# Substitutions in a Helical Minibinder Against a Flavobacteriaceae Nucleotidyltransferase Family Protein

The starting design is a 63-residue minibinder that lays two helices against a nucleotidyltransferase family protein from Flavobacteriaceae. All structures and binding effects described here are computed, not measured.

Target sequence: MDVKNMLNTNFRIHSIIHSLSLFSNETLFLTGGTLRNAIWNKLHNFNDNYELEDCDVIFYNPNNVIKSYEKHIENELKVINPNIEWSVKNQARMHIRNGHLPYGSLFDALVAFPETCSAVALGRNWEVIAPYGISDLLNLSLVETNYCRTFEKGTFKKRIVKKEWLNKWPALKLGEEVRFTTTCPIKHNLAVA

Starting design: MALSREERIRPFFTKQYEELLSLYYKRLKEAGTLTKETRKEADRKVQSIIEAAYAEVLAELKQ

Structure prediction before any mutation:
């Protein structure tokens, strides 16, 4: 089972992906709660739009890290699709907000997400970028990333409590560790030295 | 890569979702009741309506 098949009847996600495909100046990816919650809803047989969040869109452009550029992209997406509450973040500037070393790519920015199930990005051709794979997302497992465990102690547990995920999605299970079949880079510093 | 019948007709239903949702938002705005919570309720209702219509058409096409 893959993400596209899971979301076959999620018309909001299809509308979002189509909107991203119409934007030509950056390669934009859907991530965060909009994607994660949609999968969780499907696996619970809930309405696909249960617990909507702002639509988190990410890209990576180290050559234009001004915040107003993110807002410009948000405004263009709003013209394309006014039904969506767009939130656009250039991952090349997010290390400052998060107190991390600079990210070297979109992949590296996703490595730094707090939960493996959140570290998933979906592109215009349903391309998936997931440094920790998608198994934890598809298995309703809440697993702390190795990056967050090492560099952001406490953030994972705080997010689960604050967001009330275990209450809102009762089939979610806390996992201690993911047994990877793929290489997961765990480094003290993820910046290009 | 051949598209399934589902994939071929889904864009039409996605467009209908967008248009119906826009109409719901417009009516809420005109009534002065467009809030974060009423947007969420409208999204859920429109998804349910369009999903039911899509499922009915797919069942007809698979017979």
């Amino acid at each position: 089972m893959d993400v596209k098949n899971m979301l076959n009847t999620n018309f909001r996600i299809h509308s979002i992906i189509h909107s991203l495909s119409l934007f030509s100046n950056e390669t934009l990816f859907l991530t965060g709660g909009t994607l994660r919650n949609a999968i969780w809803n499907k696996l619970h047989n809930f309405n696909d739009n249960y617990e909507l969040e702002d639509c988190d869109v990410i890209f990576y452009n180290p050559n234009n890290v001004i915040k107003s550029y993110e807002k410009h992209i948000e405004n263009e997406l709003k013209v394309i699709n006014p039904n969506i509450e767009w939130s656009v973040k250039n991952q090349a500037r997010m290390h400052i907000r998060n107190g991390h070393l600079p990210y070297g790519s979109l992949f590296d920015a996703l490595v730094a997400f707090p939960e493996t199930c959140s570290a998933v990005a979906l592109g215009r051709n349903w391309e998936v970028i997931a440094p920790y794979g998608i198994s934890d997302l598809l298995n309703l497992s809440l697993v702390e990333t190795n990056y967050c465990r090492t560099f952001e102690k406490g953030t994972f547990k705080k997010r689960i409590v604050k967001k009330e995920w275990l209450n809102k999605w009762p089939a979610l299970k806390l996992g201690e560790e993911v047994r990877f079949t793929t290489t997961c880079p765990i480094k003290h510093n993820l910046a290009v030295a | 890569m051949a598209l399934s019948r589902e994939e071929r007709i889904r864009p039409f239903f996605t467009k209908q979702y967008e248009e119906l949702l826009s109409l719901y938002y417009k009516r809420l705005k005109e009534a002065g009741t467009l809030t974060k919570e009423t947007r969420k309720e409208a999204d859920r209702k429109v998804q349910s309506i369009i999903e039911a219509a899509y499922a009915e058409v797919l069942a007809e096409l698979k017979q």

Binder helix 1 runs across the target's Asn8 to Ser15 segment and reaches its Asn83 loop. Helix 2 meets the target loop from Asn47 to Leu52, and both helices contact target Phe11. Each variant is made from, and compared with, the best design so far, called the incumbent.

## 1. p.Glu6His

Binder Glu6, in helix 1, only grazes target Asn8. The p.Glu6His variant is predicted to associate far less readily than the starting design, which remains the incumbent. No reliable binding arrangement emerges, and so slight an original contact does not explain the loss.

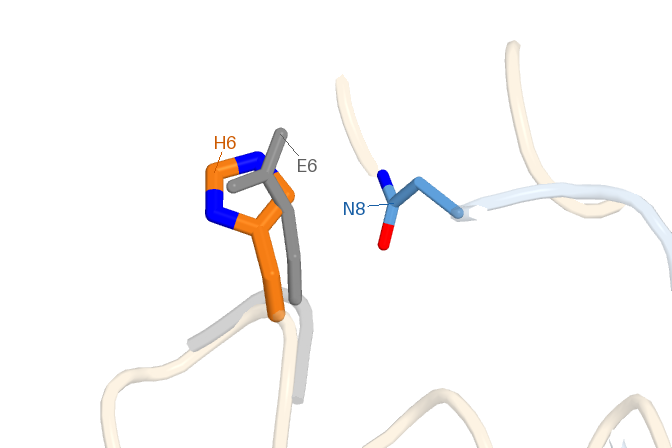
The p.Glu6His variant overlaid on the earlier pose near target Asn8, with the old side chain gray, the new one orange and target residues blue. In every panel, a dashed line is a polar contact in that particular model; a bond that most other predictions lack is treated as absent in the text.

## 2. p.Arg10Gln

Binder Arg10, in helix 1, hydrogen-bonds to the backbone and side chain of target Asn8 and rests against Asn8, Phe11 and His14. Introduced into the incumbent, p.Arg10Gln produces a predicted gain in binding and is carried forward.

Gln10 keeps the packing and backbone bond, exchanging the Asn8 side-chain bond for one to target His14. Binder Tyr17 and Tyr54 gain hydrogen bonds to target Asn49 and Asn8, respectively, and binder Gln47 now touches target Phe11, although binder Glu51 loses its bond to target Thr9. The shorter, neutral amide may suit His14 while leaving Asn8 available to Tyr54.

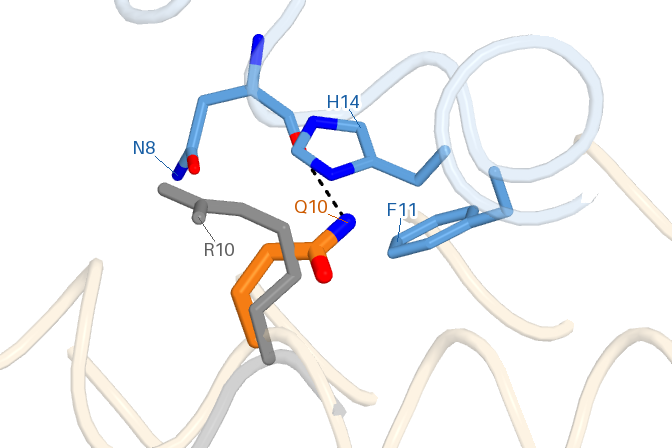
The p.Arg10Gln substitution with target Asn8, Phe11 and His14.

## 3. p.Glu51Arg

Binder Glu51, in helix 2, touches target Thr9 and lies near the similarly charged Asp48. Set against the incumbent, p.Glu51Arg is inferior in predicted binding and is dropped.

Arg51 forms a salt bridge with target Asp48, bonds to the Thr9 backbone and touches Phe11. However, binder Tyr17 and Asp43 lose their hydrogen bonds to target Asn49, while new contacts appear from binder Tyr17 to target Ser15 and binder Lys40 to target Asn49. The charge pair apparently does not repay the cost of accommodating arginine.

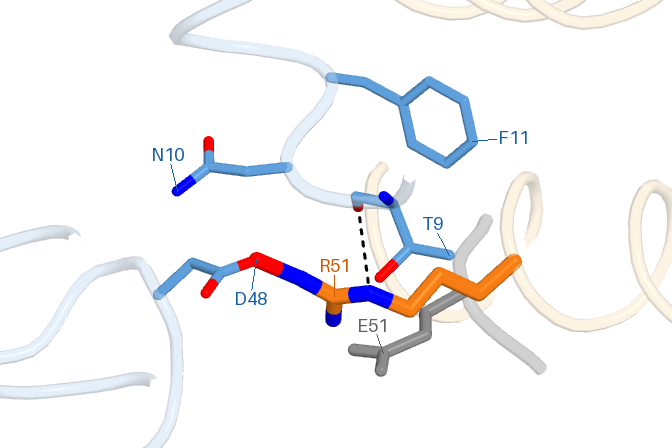
The p.Glu51Arg substitution with target Thr9, Asn10, Phe11 and Asp48.

## 4. p.Tyr25Arg

Binder Tyr25, in helix 1, lies against target Asn83. The computed effect of p.Tyr25Arg on binding is a large reduction, and the incumbent stands. The variant cannot be placed on the target with confidence. A flexible, charged chain may be a poor replacement for the broad face of a ring.

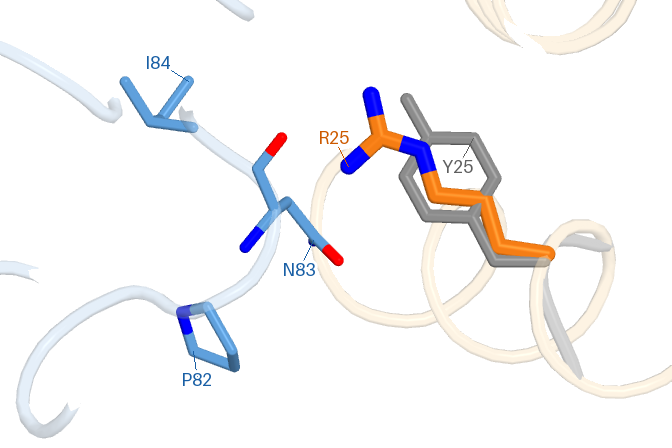
The p.Tyr25Arg variant overlaid on the earlier pose, with target Pro82, Asn83 and Ile84.

## 5. p.Ile50Phe

Binder Ile50, in helix 2, makes a nonpolar contact with target Phe11. The p.Ile50Phe variant is expected to associate much less readily than the incumbent and is discarded. Its position on the target is unresolved. Several binder side chains already surround Phe11, so the space probably demands a particular shape as well as hydrophobicity.

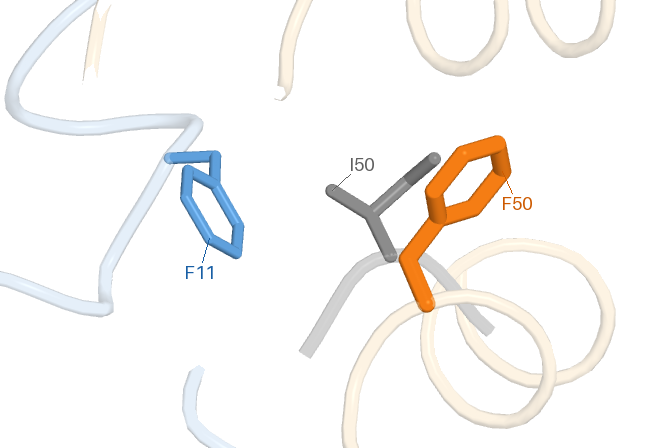
The p.Ile50Phe variant overlaid on the earlier pose beside target Phe11.

## 6. p.Asp43Pro

Binder Asp43, in helix 2, contacts target Asn49 and Leu52, with a backbone hydrogen bond to Asn49. Introducing p.Asp43Pro yields a predicted gain in binding, and the variant becomes the incumbent.

Pro43 makes the same contacts, so these do not explain the gain. Proline usually strains a helix, but removing a negative charge beside target Leu52, on a loop that also carries Asp48, may be beneficial.

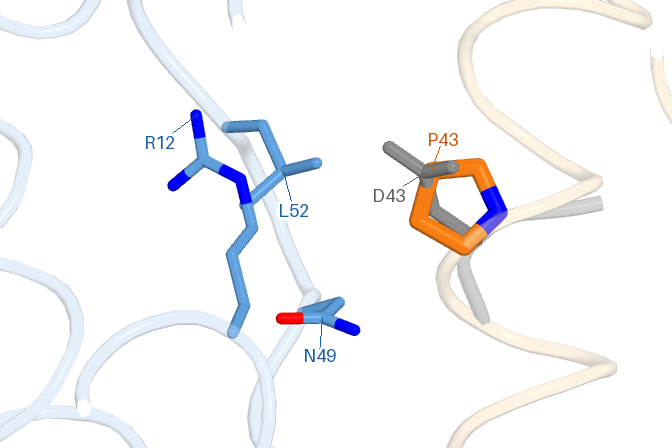
The p.Asp43Pro substitution with target Arg12, Asn49 and Leu52.

## 7. p.Pro11Arg

Binder Pro11, in helix 1, has no persistent contact with the target. Against the incumbent, p.Pro11Arg is markedly inferior in modelled binding and is not retained.

The binder shifts, Arg11 brushes target Asn63, and binder Gln10 no longer nestles against target Asn8 and Phe11. Proline may shape this stretch of helix in a way that positions its neighbour.

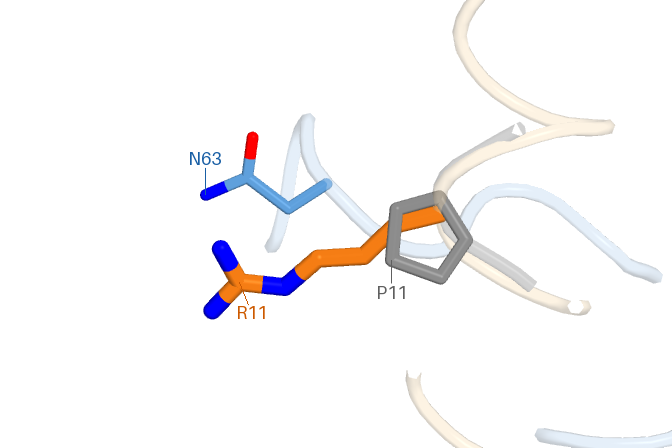
The p.Pro11Arg substitution near target Asn63, with the previous binder overlaid on the new pose.

## 8. p.Pro43Gln

Binder Pro43 touches target Asn49 and Leu52 and keeps the backbone bond to Asn49. The predicted effect of p.Pro43Gln is roughly neutral, so proline stays.

Gln43 preserves these contacts and adds a hydrogen bond to target Arg12, without evident benefit. That two such different neutral residues perform alike suggests that the earlier gain comes from removing aspartate.

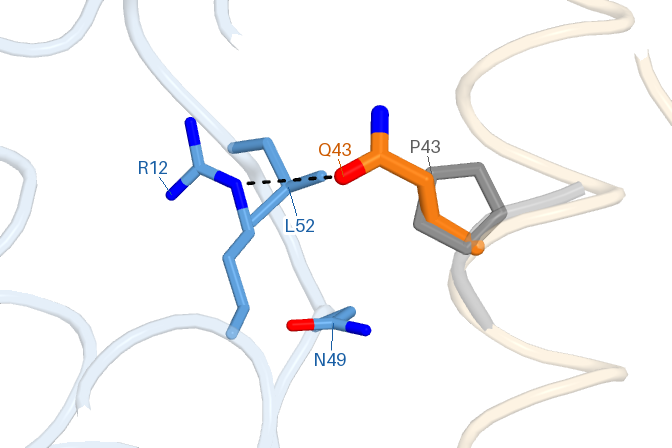
The p.Pro43Gln substitution with target Arg12, Asn49 and Leu52.

## 9. p.Thr14Val

Binder Thr14, in helix 1, sits against target His14 and Ser15. The p.Thr14Val variant is predicted to associate far less readily than the incumbent and is set aside.

Val14 touches the same residues. Binder Gln10, however, loses its packing with target Asn8 and Phe11 while gaining a bond to Asn8, and binder Tyr54 loses its own bond to that residue. Valine is close to threonine in shape, so the hydroxyl probably matters in this polar setting, even without a hydrogen bond of its own to the target.

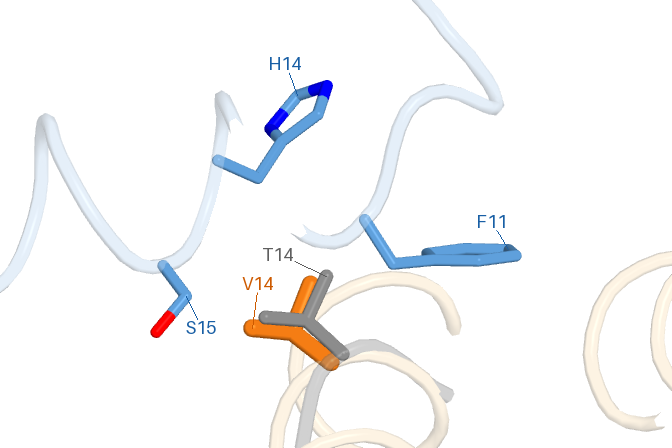
The p.Thr14Val substitution with target Phe11, His14 and Ser15.

## 10. p.Tyr54Phe

Binder Tyr54, in helix 2, hydrogen-bonds to target Asn8 and leans on Thr9 and Phe11. In the incumbent, p.Tyr54Phe produces a computed loss in binding and is rejected.

Phe54 keeps the ring contacts but cannot bond to Asn8, which is the likely cause. Binder Glu18 also rearranges its hydrogen bonding to target Asn83 and gains a bond to Asn81.

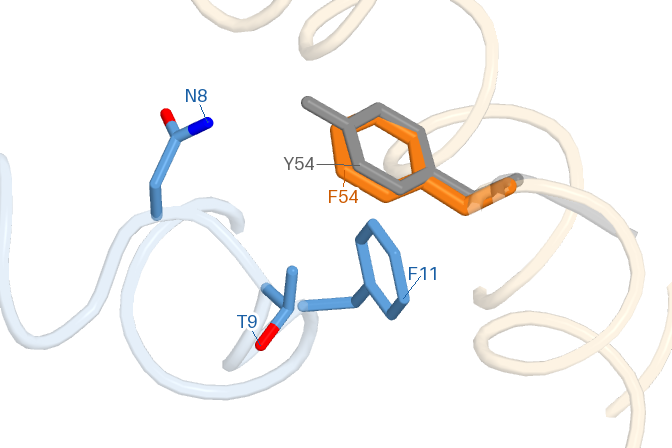
The p.Tyr54Phe substitution with target Asn8, Thr9 and Phe11.

## 11. p.Gln10Arg

Binder Gln10 bonds to target His14 and the Asn8 backbone, and lies against both residues and Phe11. Compared with the incumbent, the reversion p.Gln10Arg is inferior in predicted binding, so glutamine is kept.

Arg10 regains the Asn8 side-chain bond and gives up the bond to His14. Binder Tyr54 loses its bond to target Asn8, and binder Gln47 its packing with target Phe11. Glutamine's advantage thus persists alongside Pro43, perhaps because arginine competes with Tyr54 for Asn8.

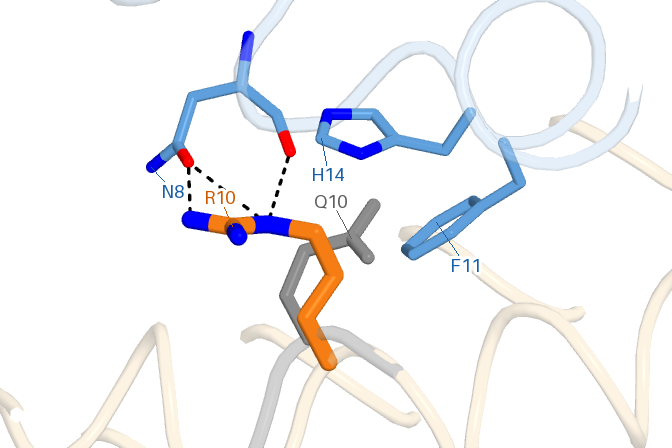
The p.Gln10Arg substitution with target Asn8, Phe11 and His14.

## 12. p.Lys62Asn

Binder Lys62, at the end of helix 2, makes no lasting target contact. The modelled effect of p.Lys62Asn on binding is essentially neutral, and the incumbent is unchanged. Asn62 also stays clear of the target, which probably explains the tolerance.

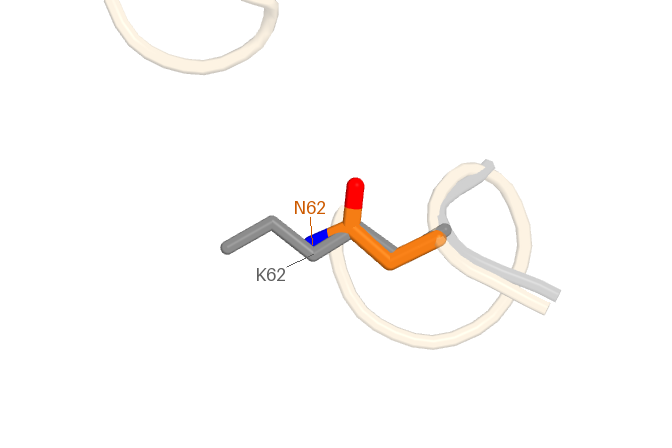
The p.Lys62Asn substitution, with no target residue close enough to be drawn.

## 13. p.Ile50Met

Binder Ile50 abuts target Phe11. The p.Ile50Met variant is expected to associate far less readily than the incumbent and is dropped. No dependable complex is obtained. Methionine is nonpolar but, like phenylalanine, is longer and lacks isoleucine's branch near the backbone, suggesting that a compact, branched shape matters.

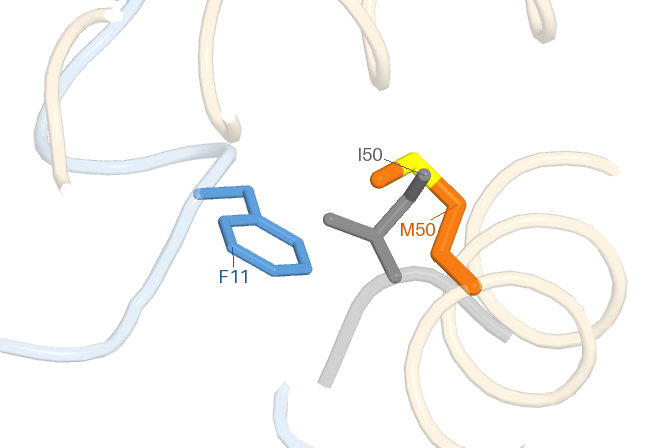
The p.Ile50Met variant overlaid on the earlier pose beside target Phe11.

## 14. p.Glu51Arg with Pro43 present

Binder Glu51 still touches target Thr9 and lies near Asp48. Introduced into the present incumbent, p.Glu51Arg produces a predicted loss in binding and is not adopted.

Arg51 keeps the Thr9 contact and pairs with target Asp48, but also approaches the positively charged target Lys42. Binder Glu18 rearranges its bonding around target Asn81 and Asn83. The accompanying changes differ between the two backgrounds, so no single one explains both losses, and in neither is the salt bridge enough.

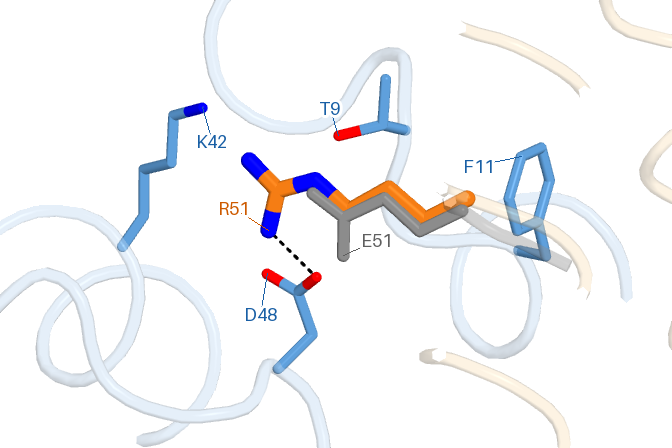
The p.Glu51Arg substitution with target Thr9, Phe11, Lys42 and Asp48.

## 15. p.Gln47Leu

Binder Gln47, in helix 2, hydrogen-bonds to target Asp48 and the backbones of Thr9 and Phe11, while touching Phe11 and Asp48. Set against the incumbent, p.Gln47Leu is far inferior in computed binding and is discarded. No convincing bound arrangement is found. Leucine cannot make these bonds and would probably leave the target's polar groups covered but unpaired.

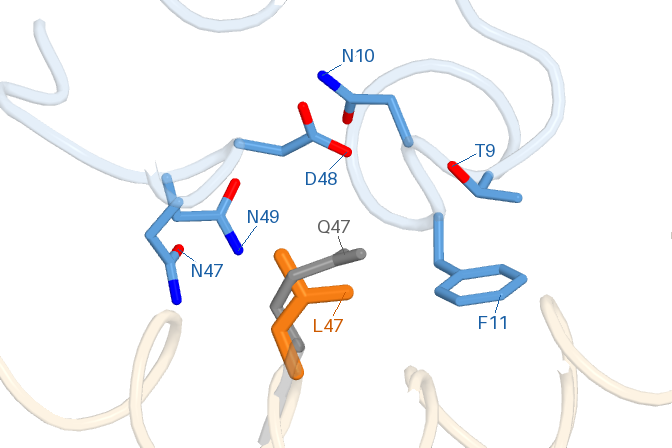
The p.Gln47Leu variant overlaid on the earlier pose, with target Thr9, Asn10, Phe11, Asn47, Asp48 and Asn49.

## 16. p.Tyr25Asn

Binder Tyr25 rests on target Asn83. The predicted effect of p.Tyr25Asn is a large reduction in binding, and tyrosine stays. The variant's placement is uncertain. Although two asparagines can hydrogen-bond, this small side chain probably cannot supply the surface that the ring provides.

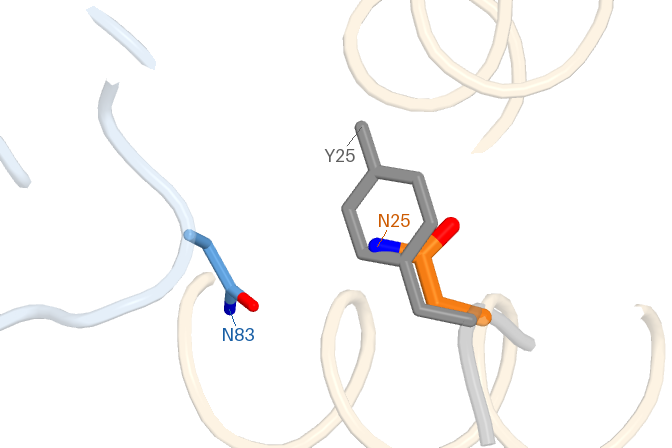
The p.Tyr25Asn variant overlaid on the earlier pose beside target Asn83.

## 17. p.Tyr25Gln

The same binder tyrosine, against target Asn83, is here exchanged for a longer amide. The p.Tyr25Gln variant is predicted to associate much less readily than the incumbent and is not kept. Again, no trustworthy complex emerges. Arginine, asparagine and glutamine differ in reach and charge but all lack a ring, which may support the contact with Asn83, the binder's own fold, or both.

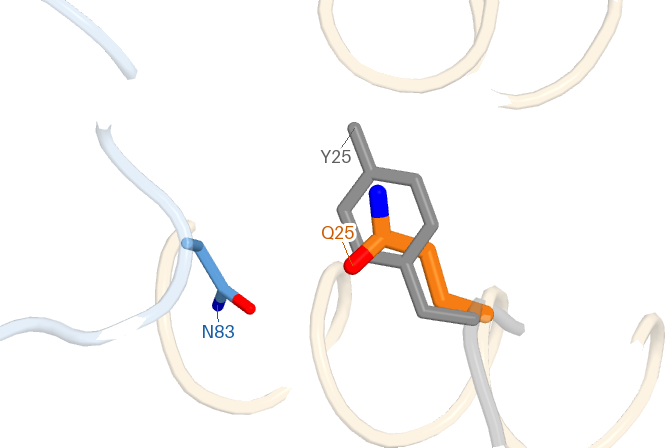
The p.Tyr25Gln variant overlaid on the earlier pose beside target Asn83.

## The best design and the target's preferences

The best design is p.Arg10Gln + p.Asp43Pro. It is predicted to bind far better than the starting design, through a confidently modelled interface.

Final design: MALSREERIQPFFTKQYEELLSLYYKRLKEAGTLTKETRKEAPRKVQSIIEAAYAEVLAELKQ

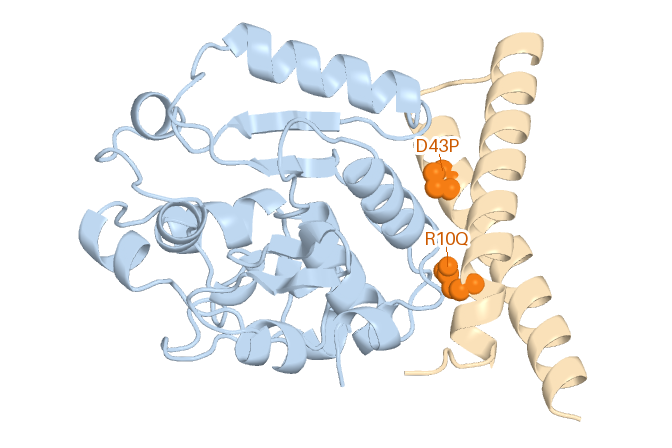
The final complex, with the target pale blue, the binder pale orange and the side chains that differ from the start shown as orange spheres.

The predictions favor a binder that surrounds target Phe11 while satisfying the polar groups nearby. On helix 2, this means compact, branched Ile50 against Phe11, the amide of Gln47 bridging the target backbone and Asp48, and the hydroxyl of Tyr54 reaching target Asn8. Binder position 43 does best with a neutral residue, proline or glutamine, beside target Asn49 and Leu52.

On helix 1, they favor Gln10 between target Asn8 and His14, polar Thr14 against target His14 and Ser15, and aromatic Tyr25 at target Asn83. Binder Glu6 and Pro11 are best retained despite little or no direct contact, whereas position 62 tolerates asparagine. Binder Phe13, Tyr17, Glu18, Leu21, Ser22, Arg44 and Ser48 also line the interface but remain untested.

The predictions disfavor arginine at binder positions 10, 11 and 51, aspartate at 43, longer nonpolar side chains at 50, flexible polar replacements at 25, and the removal of polar groups at 14, 47 and 54.